Researcher: The target is eukaryotic translation initiation factor 4E: MWEDNRNKRGGRWLITLAKQQRHTELDRFWLETLLCLIGETFGPYSEDVCGAVINIRAKGDKIAVWTREAENRDGVTHIGRVYKERLGLSHKVVIGYQAHADTATKSGSLTKNKFVV

The starting design is an 84-residue minibinder: MSAREERYARKVREAFLEFLRALKKAGGEDKEAVKRGSRALKEVLRAALADPELSEAQARRELSKVISEILEERPDITIPIPKD

Structure prediction before any mutation:
């Protein structure tokens, strides 16, 4: 509900976990995500963060950090870089940001990353 | 595990479950209830990490145990960020 119409201009940094990562990484990633949210870790861009979501699924787990304005390239990319560092992800791992408007148009289009870090 | 560590683990669990109940009941429409729950959770988490008798690593491990237990019961969680 809170992620509804008012967040159409926003998007999310999406972490997709492999099945093996569920028992080794998922809880730690979620804890770090929560600490980032309550600690206002993203400096001047912390106000752009709308929240976080976790979904545990047989086909793969997901964690996302939502931001309010997908067109704010500087803020979004800063959040993504900081978040990736806080999760301790290898520089070889790429995480992507998806604008909500793009995910809302599911017909025939692949969801594209607006940014990657 | 010390009795103090166990007490903080219980407080974190109770605060997190209370927040999730508030979020579920409100359906996300009662923003003030969500804000109150988020502040309460924030304060418990901050206090657990600030306890001089717990190392940060120990505090993180205890918080992770609580989170693991909750995720076994609730595989989908949304945490909105309140604005002041």
């Amino acid at each position: 509900m809170w992620e509804d119409n008012r967040n159409k201009r926003g998007g999310r940094w999406l972490i997709t976990l492999a099945k093996q990562q569920r028992h080794t990484e998922l809880d730690r990633f979620w804890l770090e995500t929560l600490l980032c949210l309550i600690g206002e870790t993203f400096g001047p861009y912390s106000e752009d963060v709308c929240g976080a979501v976790i979904n545990i699924r047989a086909k793969g787990d997901k964690i996302a950090v939502w931001t309010r304005e997908a067109e704010n390239r500087d803020g979004v990319t800063h959040i993504g870089r900081v978040y990736k560092e806080r999760l301790g992800l290898s520089h070889k791992v790429v995480i992507g940001y998806q604008a909500h408007a793009d995910t809302a148009t599911k017909s025939g289009s692949l969801t594209k990353n607006k940014f990657v870090v | 595990m010390s009795a103090r560590e166990e007490r903080y683990a219980r407080k974190v669990r109770e605060a997190f479950l209370e927040f999730l109940r508030a979020l579920k009941k409100a359906g996300g429409e009662d923003k003030e209830a969500v804000k109150r729950g988020s502040r309460a959770l924030k304060e418990v988490l901050r206090a657990a990490l600030a306890d001089p008798e717990l190392s940060e690593a120990q505090a993180r491990r205890e918080l992770s145990k609580v989170i693991s237990e909750i995720l076994e019961e609730r595989p989908d969680i949304t945490i909105p960020i309140p604005k002041d």

What does the site look like?

Modeller: The binder's helices cover a hydrophobic helical surface formed by the target's W30, L31, L34, L35 and I38. A binder strand and its flanking loops run alongside target residues C50 to I56, pairing backbone to backbone. All structures and outcomes here are computed, not measured, with each effect judged by how the predicted interfaces score. Every variant is made from, and compared with, the best design so far, called the template.

Researcher: Binder R60, in helix 3, rests on target L31 and forms a salt bridge with E32, close to the target's like-charged R86. What does R60->F do?

Modeller: It is predicted to be damaging, and the binder has no reliable placement. Phenylalanine cannot pair with glutamate, and that loss probably outweighs any relief from repulsion.

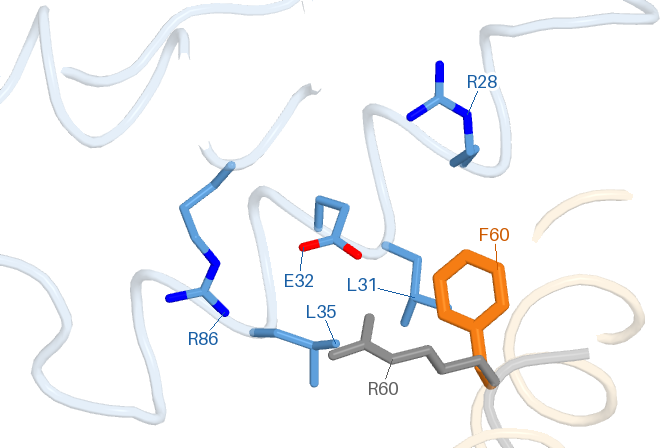
R60->F, with the old side chain gray, the new one orange, and target residues including L31, E32 and R86 blue. Each close-up shows one of several predicted models, with close polar atoms joined by dashes; the discussion ignores those that don't recur across predictions.

Researcher: In the same helix, I67 touches target W30 and L31. What about I67->L?

Modeller: This variant is superior by the score and becomes the template. Leucine keeps both partners and also reaches target L34, although binder L71 loses touch with target I56. Branching farther from the backbone may fit this patch better, and leucine generally suits helices.

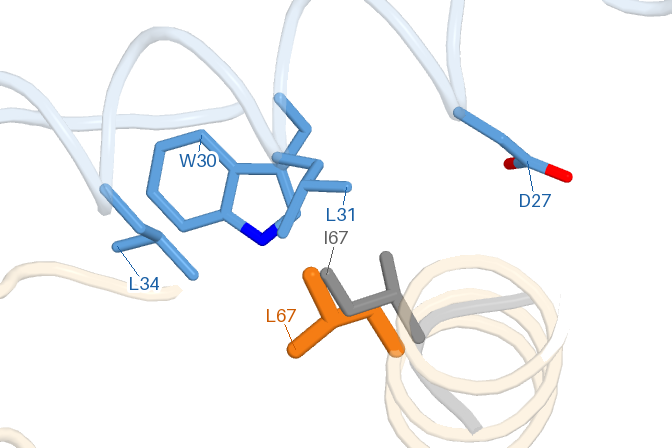
I67->L beside target W30, L31 and L34.

Researcher: And I81->V? This loop isoleucine lies against target L37 and C50, with a backbone hydrogen bond to C50.

Modeller: It is predicted to be tolerated, with no real gain, so I81 stays. Valine makes the same contacts, suggesting that the extra carbon adds little.

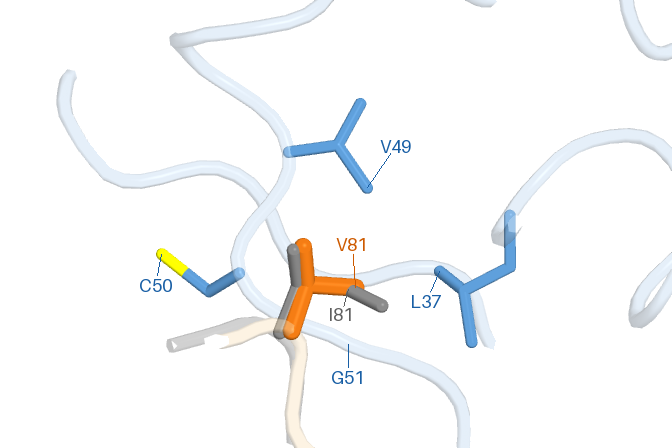
I81->V near target L37, V49, C50 and G51.

Researcher: P80, in the binder's strand, contacts target W2. How does P80->T fare?

Modeller: It is expected to be a much weaker binder, and its position on the target is uncertain. Proline restricts the backbone, so it may hold its neighbors I79 and I81 in shape for pairing with the target.

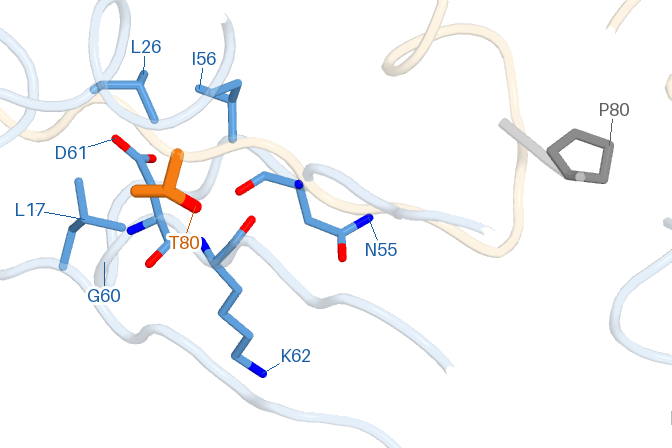
P80->T overlaid on the template's pose, with target residues including N55, I56 and K62.

Researcher: Take E29->A with L71->I. The loop residue E29 has no lasting target contact, while L71 in helix 3 meets target W30 and I54.

Modeller: The pair is computed to be unfavorable. A29 stays out of the interface, and I71 keeps the leucine's partners and adds target I56. Elsewhere, binder K42 loses a hydrogen bond to the backbone of target I38, and binder L49 leaves target L35. The helices may sit differently, but neither mutation can be blamed alone.

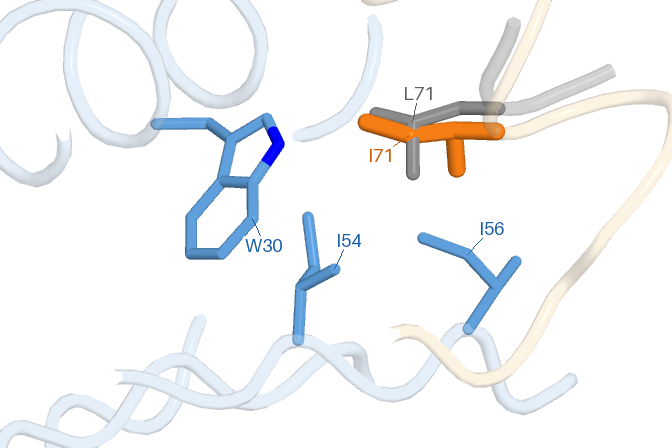
L71->I among target W30, I54 and I56.

Researcher: What of L67->W with D76->L? L67 covers target W30, L31 and L34, and the strand's D76 has a hydrogen bond to target N55 and a salt bridge with R57.

Modeller: The variant is predicted to bind far more weakly, and no dependable complex emerges. Tryptophan may crowd the patch, and leucine cannot replace the aspartate's polar interactions. Either could be responsible.

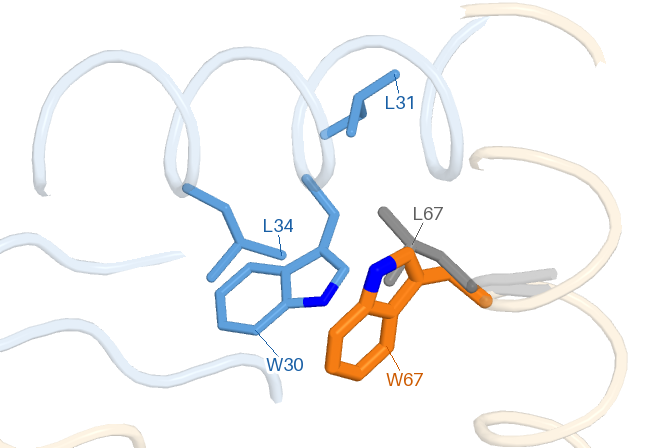
L67->W with target W30, L31 and L34.

Researcher: Suppose L49->V comes with L67->A. L49, in helix 2, touches target L35, and L67 has the partners just described.

Modeller: Together they are predicted to be severely damaging, leaving the binding geometry unresolved. Both shorten hydrophobic side chains, which plausibly leaves the target's helix poorly covered, though their separate costs are unknown.

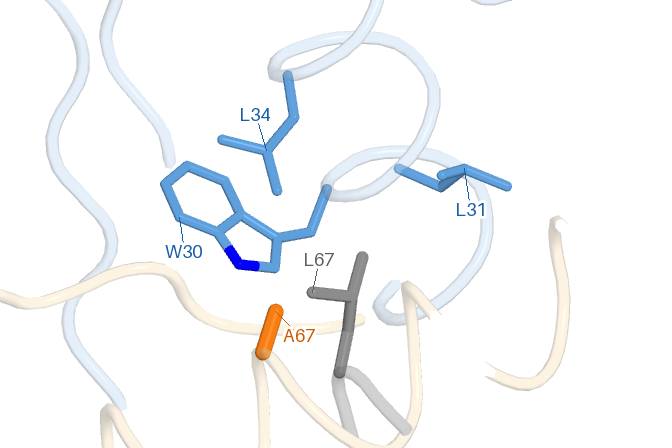
L67->A overlaid on the template's pose, beside target W30, L31 and L34.

Researcher: K42, in helix 2, leans on target I38 and hydrogen-bonds to its backbone. What happens with K42->R?

Modeller: The score is essentially unchanged, and the template keeps lysine. Arginine preserves the charge but only grazes target I38, so the lysine's particular contacts seem dispensable.

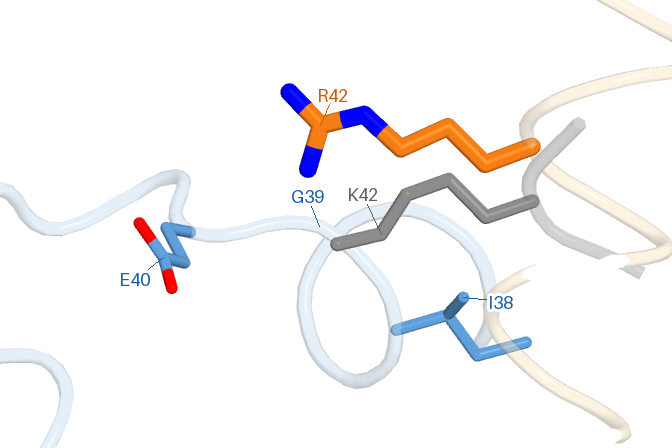
K42->R near target I38, G39 and E40, with the template overlaid on the variant's pose.

Researcher: How about L41->E with R60->G? L41, in helix 2, has no consistent target partner, while R60 engages target L31 and E32.

Modeller: That combination is far inferior by the score and cannot be placed with confidence. Glycine removes the salt bridge and tends to loosen helices, while a charge at position 41 might disturb the binder's own packing.

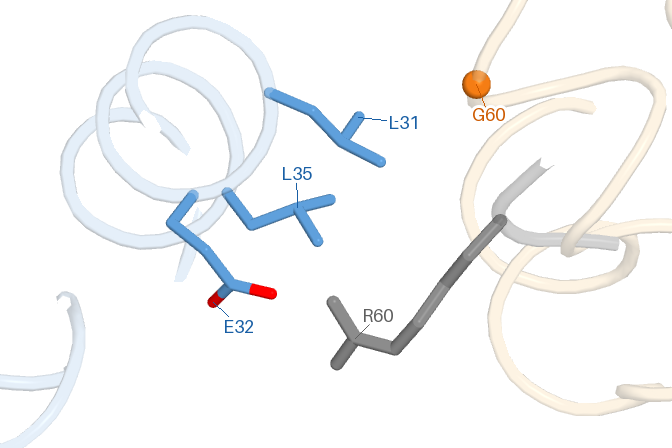
R60->G overlaid on the template's pose, with target L31, E32 and L35.

Researcher: In the strand, I77 nestles against target W30 and I54 and pairs with the backbone of I54. What follows from I77->A?

Modeller: This single mutation is computed to be highly unfavorable, with no trustworthy bound arrangement. Alanine can still make backbone hydrogen bonds, so the likely loss is isoleucine's hydrophobic bulk and its preference for strands.

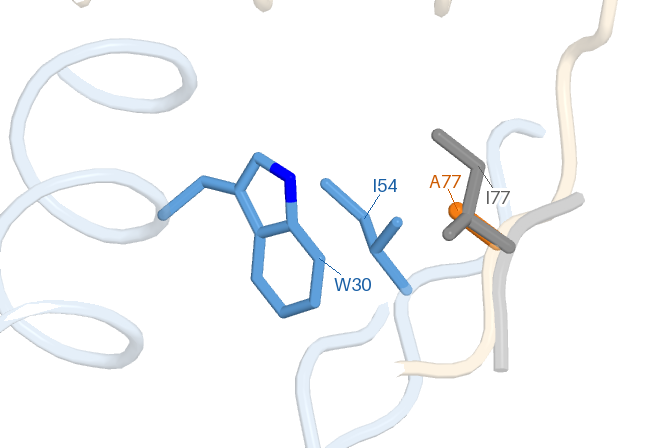
I77->A next to target W30 and I54.

Researcher: Consider L45->G with R60->Y. L45, in helix 2, contacts target I38, and R60 again meets target L31 and E32.

Modeller: Much weaker binding is predicted, and the new contacts are too uncertain to describe. Glycine strips away a hydrophobic side chain and tyrosine lacks the charge to complement target E32, so both may contribute.

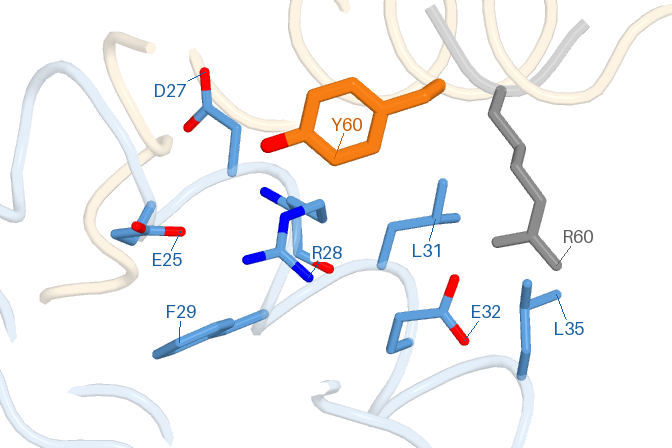
R60->Y overlaid on the template's pose, with target residues including L31, E32 and L35.

Researcher: And P75->M with K83->V, in the loops flanking the strand? P75 touches target I56 and pairs with its backbone. K83 lies against target E47 and hydrogen-bonds to the target backbone at E47 and V49.

Modeller: This is expected to be a far weaker binder, without a settled position on the target. Changing both flanks may unsettle the strand pairing, but the two effects cannot be separated.

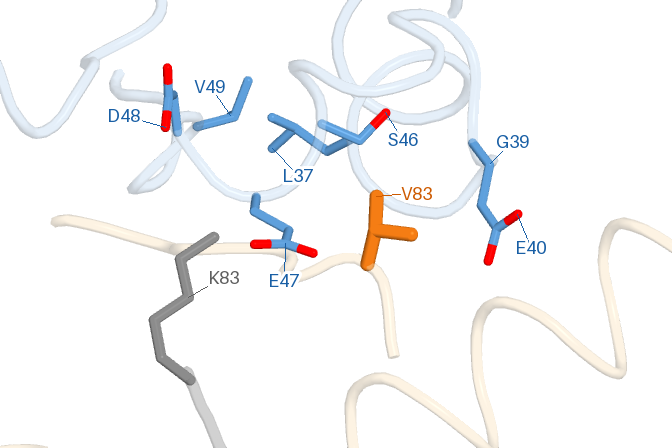
K83->V overlaid on the template's pose, near target E47, D48 and V49.

Researcher: What if that proline on target I56 changes alone, as P75->K?

Modeller: The mutation is computed to be unfavorable. Lysine retains both the packing and the backbone bond with target I56, so the contacts do not explain the decline.

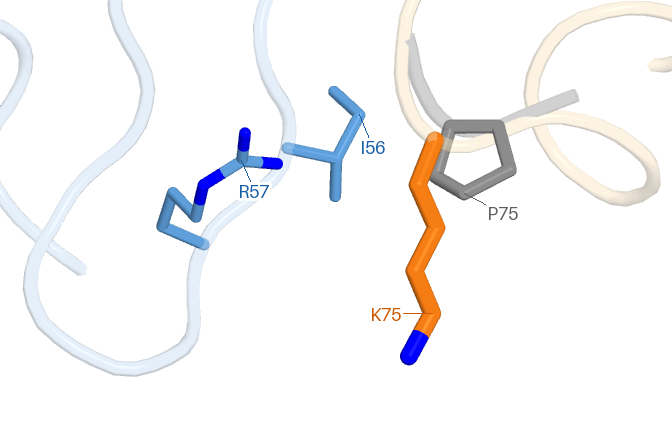
P75->K beside target I56 and R57.

Researcher: How does L49->M with E62->V compare? L49 sits on target L35, and E62, in helix 3, makes no regular contact with the target.

Modeller: The variant is predicted to bind much more tightly, and both mutations join L67 in the template. M49 still touches target L35, and V62 has no stable target partner. Binder R46 now packs against target I38 and hydrogen-bonds to its backbone, while binder K42 gives up its bond there. Flexible methionine might let helix 2 settle differently, or valine might act within the binder, so the credit belongs to the pair.

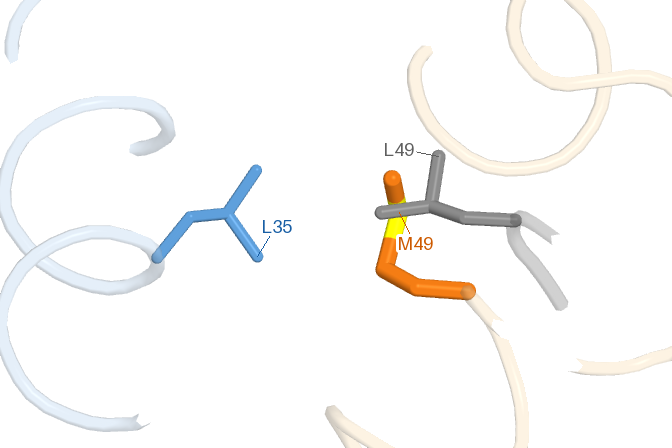
L49->M with target L35.

Researcher: P75 still has its packing and backbone bond with target I56. What does P75->W do?

Modeller: It is predicted to be tolerated, about level with the template, so proline stays. Tryptophan keeps both interactions, which suggests there is room for a large ring and that proline is not essential.

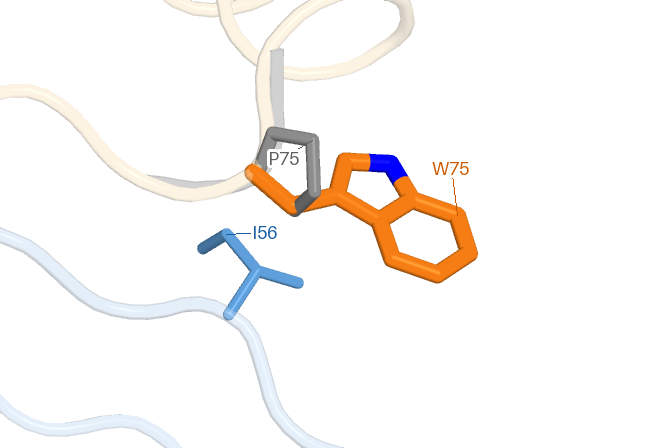
P75->W against target I56.

Researcher: And P75->S, at the same contact with target I56?

Modeller: That variant is inferior by the score. Serine keeps the backbone bond and adds a hydrogen bond from its backbone to target R57, but no longer packs against I56. Lost packing may contribute, although lysine keeps it and also falls behind.

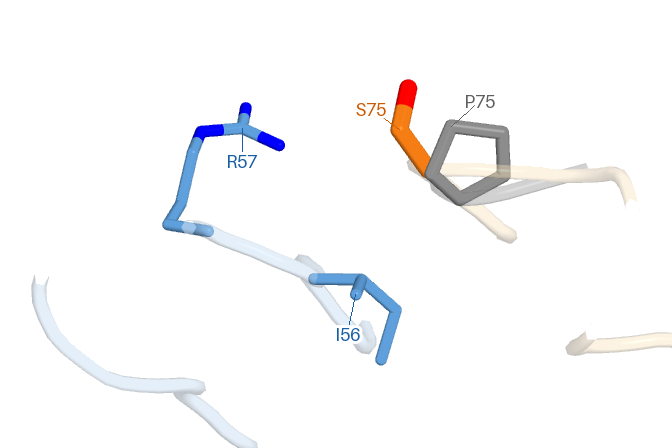
P75->S near target I56 and R57.

Researcher: Binder S38, in helix 2, has no persistent target contact. What comes of S38->W?

Modeller: It is predicted to be advantageous and enters the template. The tryptophan reaches target L37 and I38, probably burying hydrophobic surface that serine is too small to cover. Meanwhile, binder R60 is no longer close to target R86, and binder S68 loses its hydrogen bond to target D27.

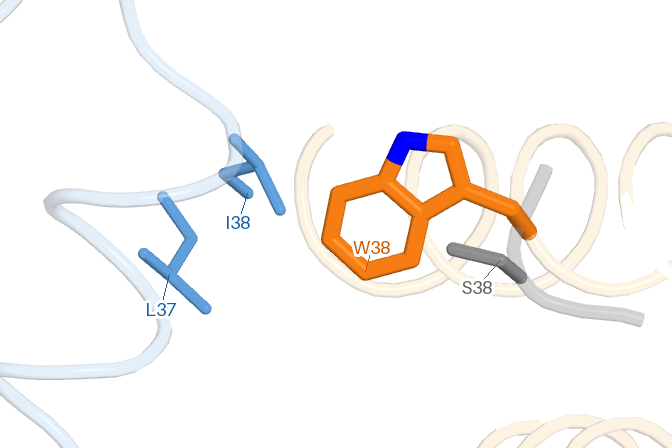
S38->W beside target L37 and I38.

Researcher: What about R60->H with P75->I? R60 has its contact with target L31 and salt bridge with E32, and P75 its packing and backbone bond with target I56.

Modeller: Weaker binding is predicted, so neither is kept. H60 still touches target L31 but lacks the salt bridge, and I75 preserves the proline's contacts. Binder S68 regains its bond to target D27, while binder L71 loses target W30. The missing salt bridge is a plausible cause, consistent with the other R60 variants, but it is not isolated here.

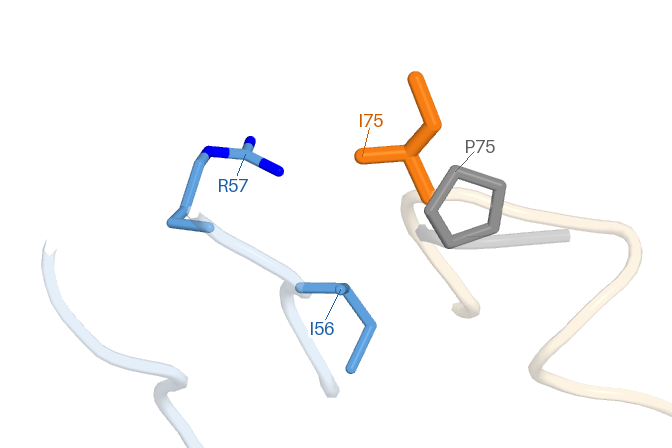
P75->I with target I56 and R57.

Researcher: Which design is best overall?

Modeller: The one carrying S38->W, L49->M, E62->V and I67->L. It is far superior to the start by the score, and its interface is predicted with confidence. Its sequence is: MSAREERYARKVREAFLEFLRALKKAGGEDKEAVKRGWRALKEVLRAAMADPELSEAQARRVLSKVLSEILEERPDITIPIPKD

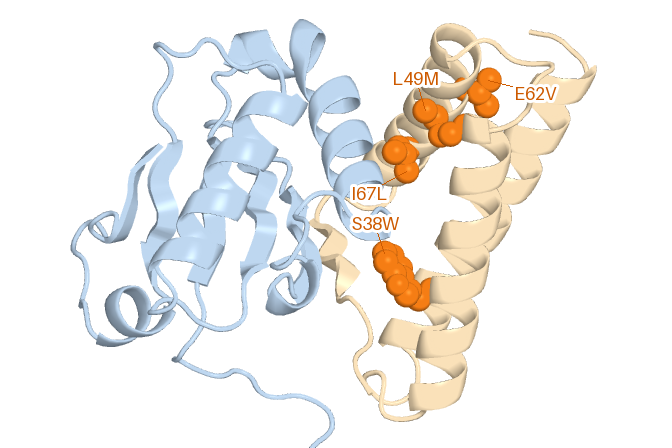
The whole final complex, with the target pale blue, the binder pale orange and side chains that differ from the start as orange spheres.

Researcher: So what does this target want from a binder?

Modeller: The predictions favor broad hydrophobic cover of the target's helix. That means leucine at binder position 67 against target W30, L31 and L34, and tryptophan at 38 against target L37 and I38. Binder F16, L45, M49, L63 and L71 complete the cover, with M49 supported only in combination with V62. Among charged residues, the predictions favor arginine at 60, opposite target E32, and the best design also pairs binder D76 with target R57.

They also favor a strand that pairs with the target's backbone while supplying hydrophobic side chains. Binder I77 appears to need its bulk, I79 packs alongside it, proline is preferred to threonine at 80, and either isoleucine or valine serves at 81. At 75, proline and tryptophan do better than lysine or serine. The changes to avoid, by these predictions, are trimming I77 to alanine, swapping P80 for threonine and removing the charge at 60. Glycine in the contacting helices and very small or very large residues at 67 also look risky, though that evidence comes only from paired mutations.